Engineer: The target is a YceI family protein from Oceanospirillaceae: MRPILFASALLFSAFTQAEWTLQSPSTLAFLTTKNTHLTEVHHFRKISGKVTDQGMAELNIDLTSIDSGIPIRDERMQEFLFETSSFSSATFSAAIPADAMKKARDGISQTLDLKGKLMLHGSEEEISVPVMIVPAQDKQVVITSLQPVLVQADSFALTAGIQKLRDIAKLERIAEVVPVSFTLTFSPAQ

The starting design is a 90-residue minibinder: MSETPLDLSKLSPEEREAYDKFIKLLLKFNEAVERGDKESADRYAEEMLEVIKNSVLLADFLAQLLSSYPKFAEYAKKARAVQREVHARQ

Computed backbone of the complex, before any changes:
């Protein structure tokens, strides 16, 4: 008898359609800092995303696509850091304000502190993501980080994995605040 | 933080062409800065400054953008100098 009441509440949900979808090439990378001074760049090569006509943004990151340029390091990050056998993807979701959506449709560049939810390594945290949204040719929209997005490893239970990688590499320290950068090209959805 | 939006509808046809080149260079520049590739960042910055040298709107946008973010600080001086030169040629 109670399922009908929950179904009735769902009948008032708005239907949403994708307005933009992520296009290749797009980039997402994070930086590691070893012993306080050696910085290395790591990319995720398989990412997907969409923004609906209601402004709901979703970005999906295939963590098995990690690319440091060194295959054994990629395997170790998958096994010990991300634990991709259990947590193969990370997701970010956010609501883009209606004013920002209008500016994007109207060909007006802008900056925005986008608040959203990052799901990573079995944890879920709200983060603020400073972005620049830039119109491009063919009604494309580019979203890029102009300030580093700082991800705290301990918020996602990643500290133990970082320490494991530090020990394997015989390093004194790997930074546990992780800068993230991205340049994401969105094309109008078909 | 003050924002200088860039409205594409206000660009001339010539500025529209420059804008397309400028945006591609800006994205490559930002990626080079983020990965610490100073040689590439310096090259892209010089190319951007050449592309925008005939547009007050693009020069203003670039100068404001680079001045607003600490990671661009070393390039902001050059962008402001070009901005002043562009304004002086009006």
């Amino acid at each position: 008898m109670r399922p009908i009441l929950f179904a009735s509440a769902l009948l008032f949900s708005a239907f949403t359609q994708a307005e933009w979808t992520l296009q290749s090439p797009s980039t997402l990378a994070f930086l590691t800092t070893k012993n306080t001074h050696l910085t290395e760049v790591h990319h995720f090569r398989k990412i997907s995303g969409k923004v609906t006509d209601q402004g709901m943004a979703e970005l999906n990151i295939d963590l098995t696509s990690i690319d440091s340029g060194i295959p054994i390091r990629d395997e170790r990050m998958q096994e010990f850091l991300f634990e991709t056998s259990s947590f193969s993807s990370a997701t970010f979701s956010a609501a883009i304000p209606a004013d920002a959506m209008k500016k994007a449709r109207d060909g007006i560049s802008q900056t925005l502190d986008l608040k959203g939810k990052l799901m990573l390594h079995g944890s879920e945290e709200e983060i603020s993501v400073p972005v620049m949204i830039v119109p491009a040719q063919d009604k494309q929209v580019v979203i890029t980080s102009l300030q580093p997005v700082l991800v705290q490893a301990d918020s996602f239970a990643l500290t133990a994995g970082i320490q494991k990688l530090r020990d394997i590499a015989k390093l004194e320290r790997i930074a546990e605040v992780v800068p993230v950068s991205f340049t994401l090209t969105f094309s109008p959805a078909q | 933080m003050s924002e200088t939006p860039l409205d594409l509808s206000k660009l001339s046809p010539e500025e529209r062409e420059a804008y397309d080149k400028f945006i591609k260079l800006l994205l490559k520049f930002n990626e080079a800065v983020e990965r610490g590739d100073k040689e590439s960042a310096d090259r892209y910055a010089e190319e951007m400054l050449e592309v925008i040298k005939n547009s007050v709107l693009l020069a203003d946008f670039l100068a404001q953008l680079l001045s607003s973010y600490p990671k661009f600080a070393e390039y902001a001086k050059k962008a402001r100098a070009v901005q002043r030169e562009v304004h002086a040629r009006q």

How does it sit?

Analyst: All structures and binding changes here are computed predictions, with no laboratory measurement behind them. The binder's first helix lies across the target's strands: Tyr19 meets target Pro135, Asp20 meets Gln137, Ile23 rests on Val134, and Leu27 covers Val142, Thr144 and Thr183. Binder Asn30 and Glu31 add hydrogen bonds further along.

In the binder's opening loop, Leu6 and Leu8 pair their backbones with target Ser109 and Gly107. Its third helix sets Phe61 against target Ser109 and Leu65 against Met132, and the following loop brings Tyr69 and Lys71 to target Leu146. Each design is compared with the template, meaning the best design so far.

Engineer: Does asparagine in place of Lys71 improve binding, or is it a liability?

Analyst: It's a predicted liability. The lysine lies against target Leu146 and hydrogen-bonds to its backbone. Asparagine may be too short to do the same, though the variant has no reliable pose to confirm that.

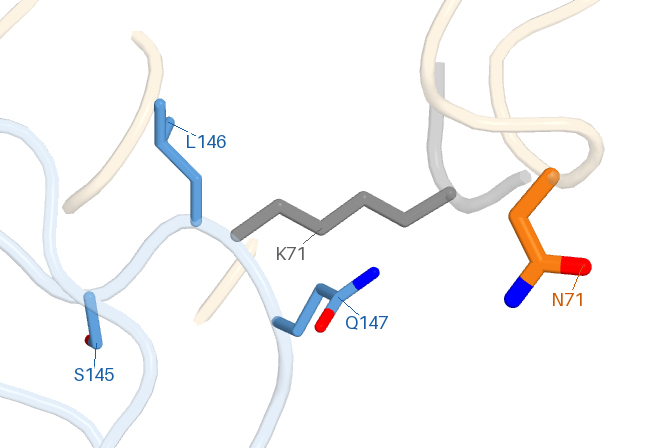
Asparagine in place of Lys71, overlaid on the template's pose, with the old side chain gray, the new one orange, and target Ser145, Leu146 and Gln147 blue. Here and below, any dashes link polar atoms that lie close in one sampled model; a bond that most other predictions lack is treated as absent in the text.

Engineer: Does tyrosine in place of Phe61 weaken binding?

Analyst: Yes, it's predicted to. The phenylalanine ring rests on target Ser109, and with tyrosine the binder's placement becomes uncertain. The added hydroxyl may lack room or a partner.

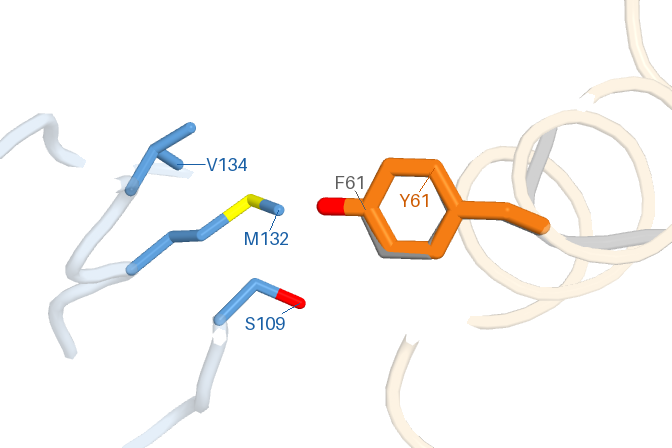
Tyrosine in place of Phe61, overlaid on the template's pose near target Ser109, Met132 and Val134.

Engineer: Compare the design carrying tyrosine in place of Phe72 with the template. Which binds more tightly?

Analyst: The template, by prediction. This loop phenylalanine has no consistent contact with the target, and the variant can't be placed reliably, so the contacts don't explain the loss.

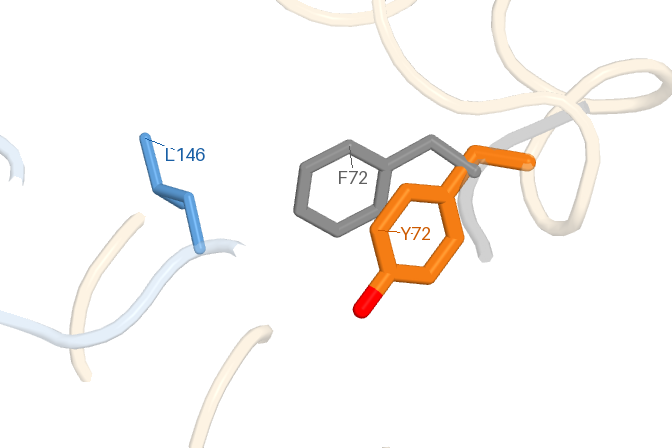
Tyrosine in place of Phe72, overlaid on the template's pose near target Leu146.

Engineer: With glutamine in place of Asn30, is binding tightened or loosened?

Analyst: Loosened, as modelled. From the first helix, Asn30 hydrogen-bonds to target Thr144 and the backbone of Ser145. Glutamine carries the same amide one carbon further out and may overshoot those partners, but its pose is unresolved.

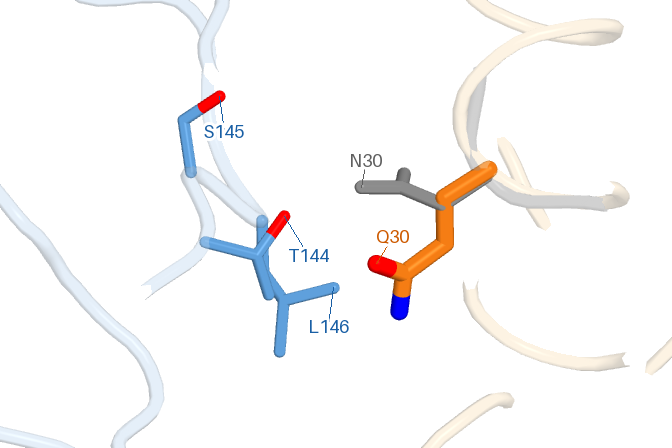
Glutamine in place of Asn30, overlaid on the template's pose near target Thr144, Ser145 and Leu146.

Engineer: Suppose the binder has alanine in place of Leu6. What happens to binding?

Analyst: It's expected to weaken. Leu6 bonds to target Ser109 through its backbone, which alanine also has, yet the variant finds no dependable position. Perhaps the larger side chain helps hold the loop in shape for that pairing.

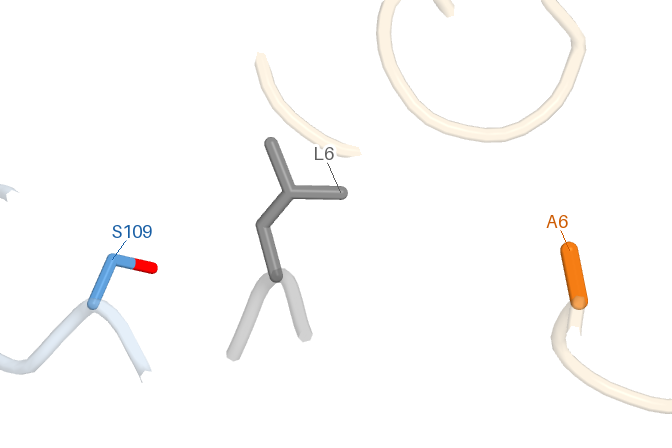
Alanine in place of Leu6, overlaid on the template's pose near target Ser109.

Engineer: True or false: aspartate in place of Asn30 costs some binding.

Analyst: True, predicted binding is lost, and the docking becomes doubtful. Aspartate matches asparagine in size but is charged and has no side-chain hydrogen to donate. That may suit target Thr144 and the Ser145 backbone poorly.

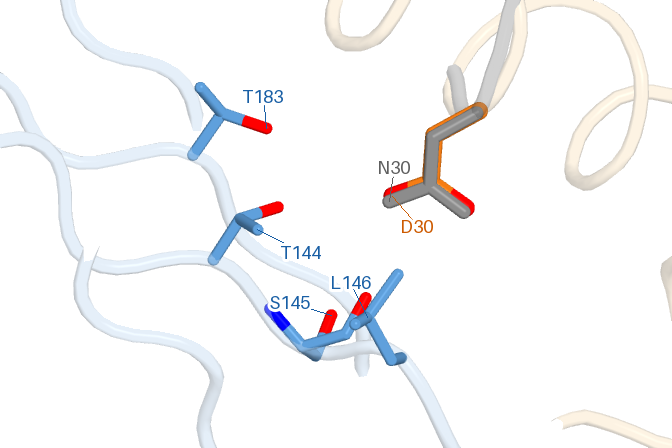
Aspartate in place of Asn30, overlaid on the template's pose near target Thr144, Ser145, Leu146 and Thr183.

Engineer: Is glutamate in place of Lys71 an improvement or a liability?

Analyst: A liability in the prediction, with no trustworthy pose. Lysine can donate a hydrogen bond to the backbone of target Leu146, whereas glutamate is shorter and cannot donate. Together with the asparagine result, this suggests a need for a donor with reach.

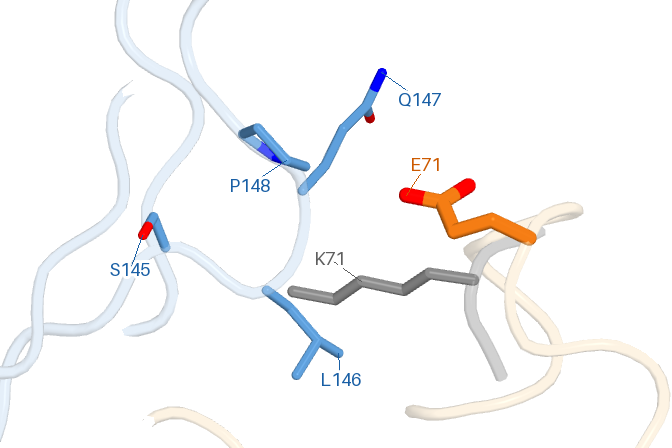
Glutamate in place of Lys71, with target Ser145, Leu146, Gln147 and Pro148.

Engineer: Does glutamine in place of Asp20 weaken binding?

Analyst: No, predicted binding looks unaffected. The first-helix aspartate both touches target Gln137 and hydrogen-bonds to it. Glutamine keeps the contact without the bond, which suggests that bond contributes little. The template keeps Asp20.

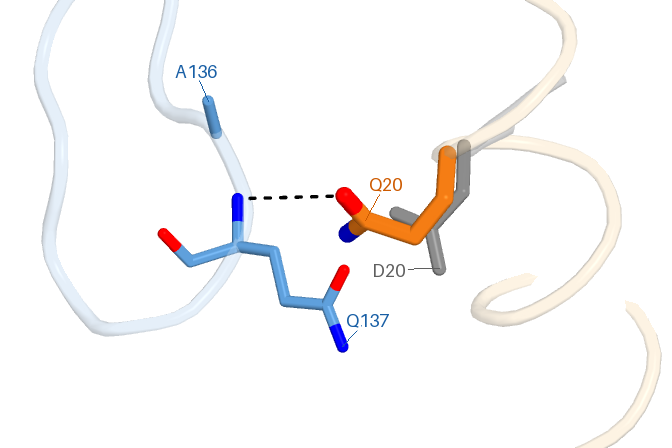
Glutamine in place of Asp20, with target Ala136 and Gln137.

Engineer: Which binds more tightly, the template or the design with methionine in place of Tyr69?

Analyst: The template is predicted to. Its loop tyrosine lies against target Leu146 and Gln147, while the variant's position is unclear. A flexible methionine may be a poor substitute for a broad, rigid ring.

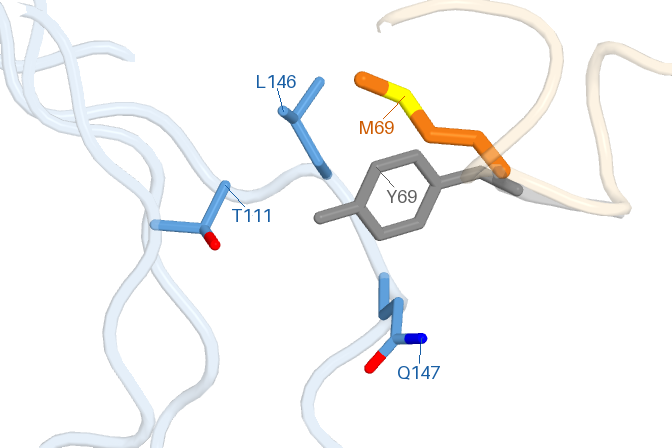
Methionine in place of Tyr69, overlaid on the template's pose near target Thr111, Leu146 and Gln147.

Engineer: Does methionine in place of Tyr19 tighten or loosen binding?

Analyst: It loosens the modelled binding and leaves the pose uncertain. This first-helix tyrosine sits against target Pro135 and hydrogen-bonds to its backbone. Aromatic rings pair well with proline, and methionine gives up both ring and hydroxyl, so either loss could matter.

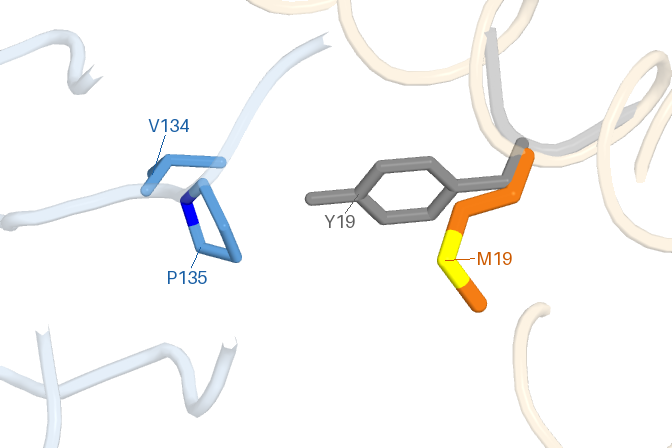
Methionine in place of Tyr19, overlaid on the template's pose near target Val134 and Pro135.

Engineer: Suppose we have phenylalanine in place of Tyr69. What happens?

Analyst: Binding is expected to weaken. The ring that meets target Leu146 and Gln147 remains, yet no convincing pose emerges. Since methionine also lacks the hydroxyl, that group may matter, although the contacts show no target hydrogen bond to explain why.

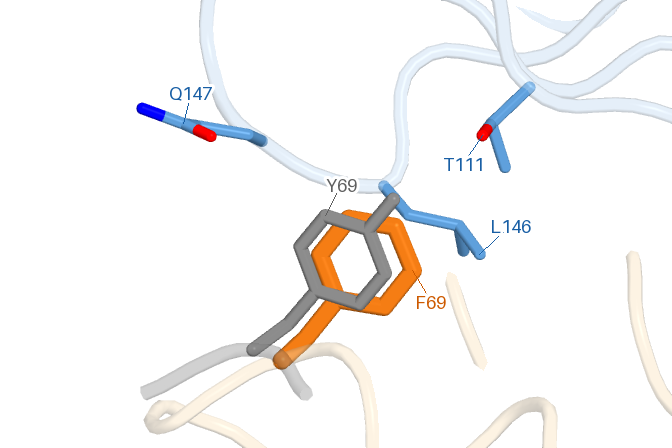
Phenylalanine in place of Tyr69, with target Thr111, Leu146 and Gln147.

Engineer: True or false: lysine in place of Ser68 costs some binding.

Analyst: False; it gains predicted binding. Serine, at the end of the third helix, makes no lasting target contact. Lysine reaches target Thr111 and hydrogen-bonds to it, which plausibly explains the gain, even as binder Asp20 loses its bond to target Gln137. The design with Lys68 becomes the template.

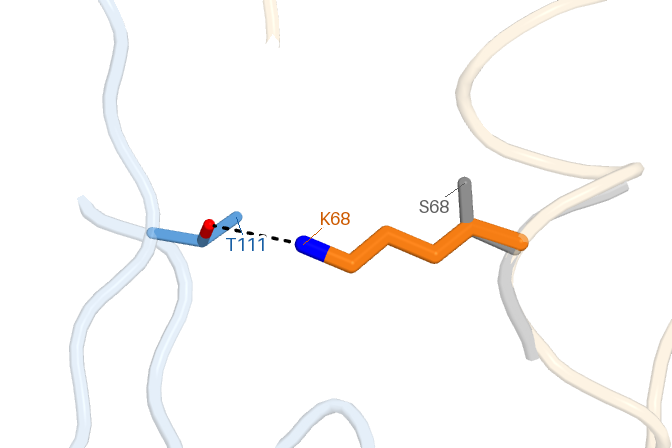
Lysine in place of Ser68, with target Thr111.

Engineer: On this template, does glutamate in place of Lys71 help binding or hurt it?

Analyst: It's predicted to hurt badly. The lysine that bonds to the backbone of target Leu146 is gone, and the binder can't be placed with confidence. Lys68 apparently cannot make up for it.

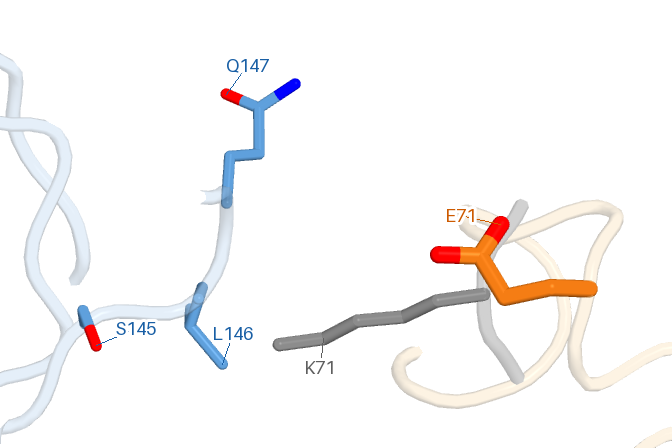
Glutamate in place of Lys71, overlaid on the Lys68 template's pose near target Ser145, Leu146 and Gln147.

Engineer: Does glutamine in place of Phe61 weaken binding?

Analyst: Yes, greatly, according to the prediction. A flexible polar side chain replaces the ring against target Ser109, and the pose becomes unreliable. With tyrosine also unfavorable, the position seems to prefer a wholly nonpolar ring.

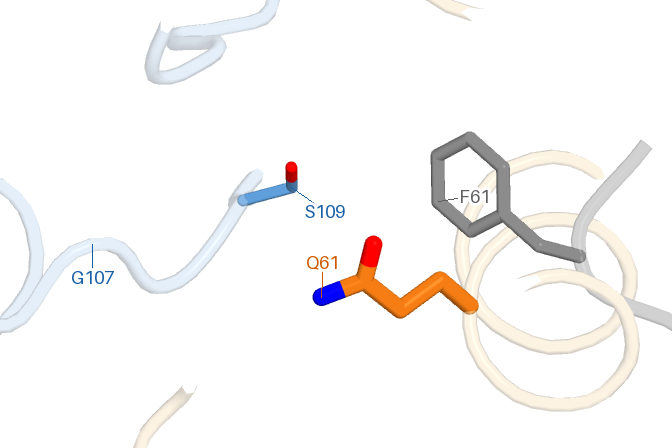
Glutamine in place of Phe61, with target Gly107 and Ser109.

Engineer: Compare leucine in place of Asn30 with the template. Which holds the target more tightly?

Analyst: The template, as computed. Its asparagine bonds to the backbone of target Ser145, whereas leucine only grazes target Met132 and Thr144. Elsewhere, binder Asp20 regains its bond to target Gln137, and binder Glu31 loses its bond to target Thr27. The glutamine, aspartate and leucine results together suggest that a short, neutral amide fits best.

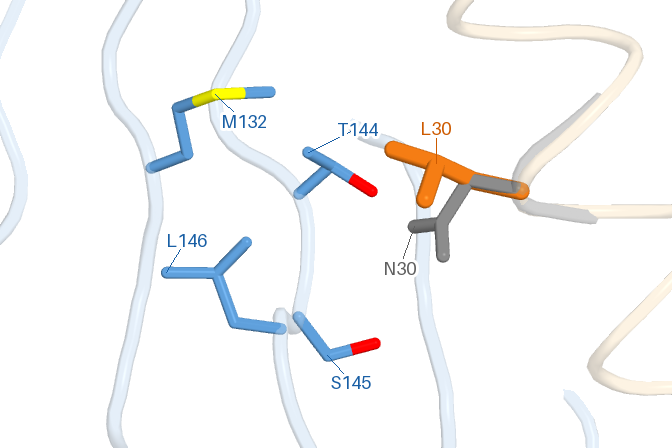
Leucine in place of Asn30, with target Met132, Thr144, Ser145 and Leu146.

Engineer: With phenylalanine in place of Glu34, is binding tightened or loosened?

Analyst: Tightened, by a large predicted margin. The first-helix glutamate rests only on target Ser181. Phenylalanine keeps that contact and spreads across target Ala29, Phe30, Leu31, Pro148, Pro179 and Val180. This patch is mostly nonpolar, so a ring can probably shield it from water in a way a charged carboxylate cannot. Phe34 joins Lys68 in the template.

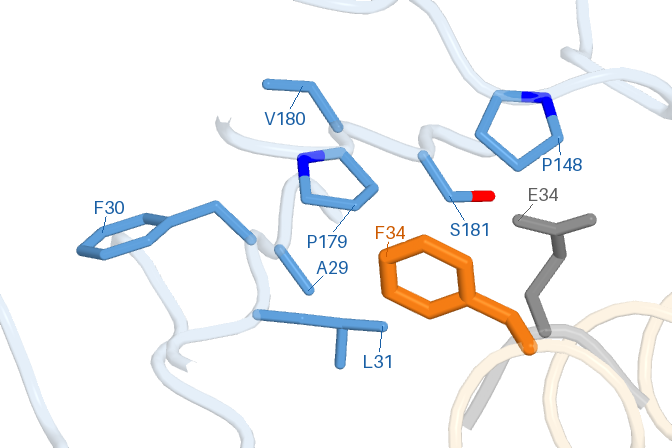
Phenylalanine in place of Glu34, with target Ala29, Phe30, Leu31, Pro148, Pro179, Val180 and Ser181.

Engineer: Suppose serine goes in place of Phe34. What becomes of binding?

Analyst: It's expected to fall sharply. Serine just brushes target Leu31 and Ser181, leaving the patch largely uncovered, and binder Asn30 loses its contact with target Leu146. Serine is uncharged too, so phenylalanine's advantage probably comes from filling the patch more than from removing glutamate's charge. Phe34 stays.

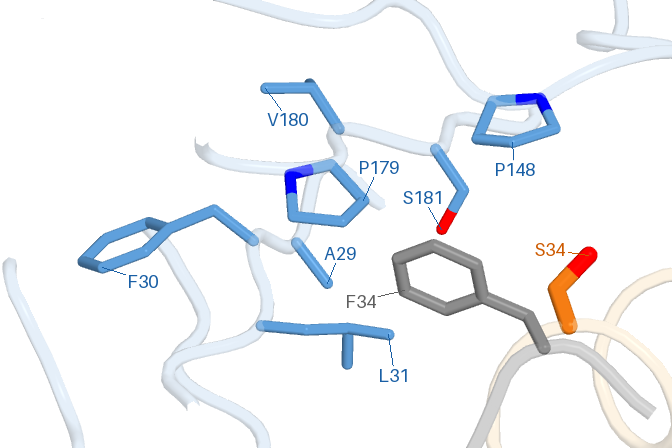
Serine in place of Phe34, with target Ala29, Phe30, Leu31, Pro148, Pro179, Val180 and Ser181.

Engineer: Which design comes out best overall?

Analyst: The one with lysine in place of Ser68 and phenylalanine in place of Glu34. Its predicted binding is far better than the starting design's, and its interface is modelled with confidence. Its sequence is: MSETPLDLSKLSPEEREAYDKFIKLLLKFNEAVFRGDKESADRYAEEMLEVIKNSVLLADFLAQLLSKYPKFAEYAKKARAVQREVHARQ

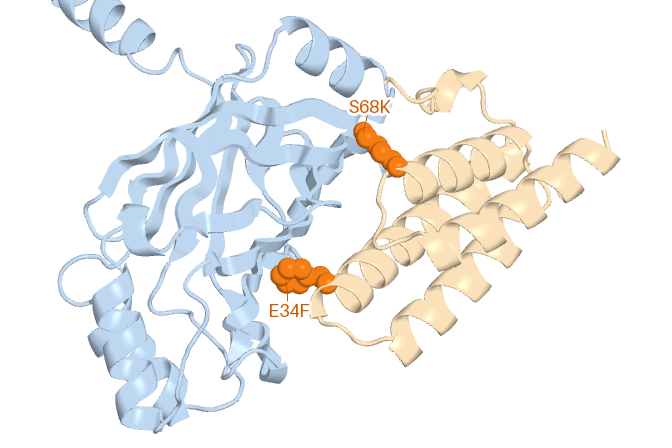
The whole final complex, with the target pale blue, the binder pale orange, and binder Phe34 and Lys68 as orange spheres.

Engineer: So what does this target want from a binder?

Analyst: The predictions favor a large nonpolar ring at binder position 34, covering the patch around target Leu31, Pro148 and Val180, and a long hydrogen-bond donor at 68, reaching target Thr111. They favor keeping the side chains that bond to the target's backbone: Tyr19 to Pro135, Asn30 to Ser145 and Lys71 to Leu146. They also prefer the binder's Phe61 and Tyr69 for packing and, for less clear reasons, its Leu6 and Phe72. Position 20 accepts either aspartate or glutamine.

They disfavor a small or acidic residue at 34, a shorter or acidic one at 71, added polarity at 61, and changes of length or chemistry at 30. Even phenylalanine and tyrosine are not interchangeable here: swapping one for the other at 61, 69 or 72 lowers predicted binding.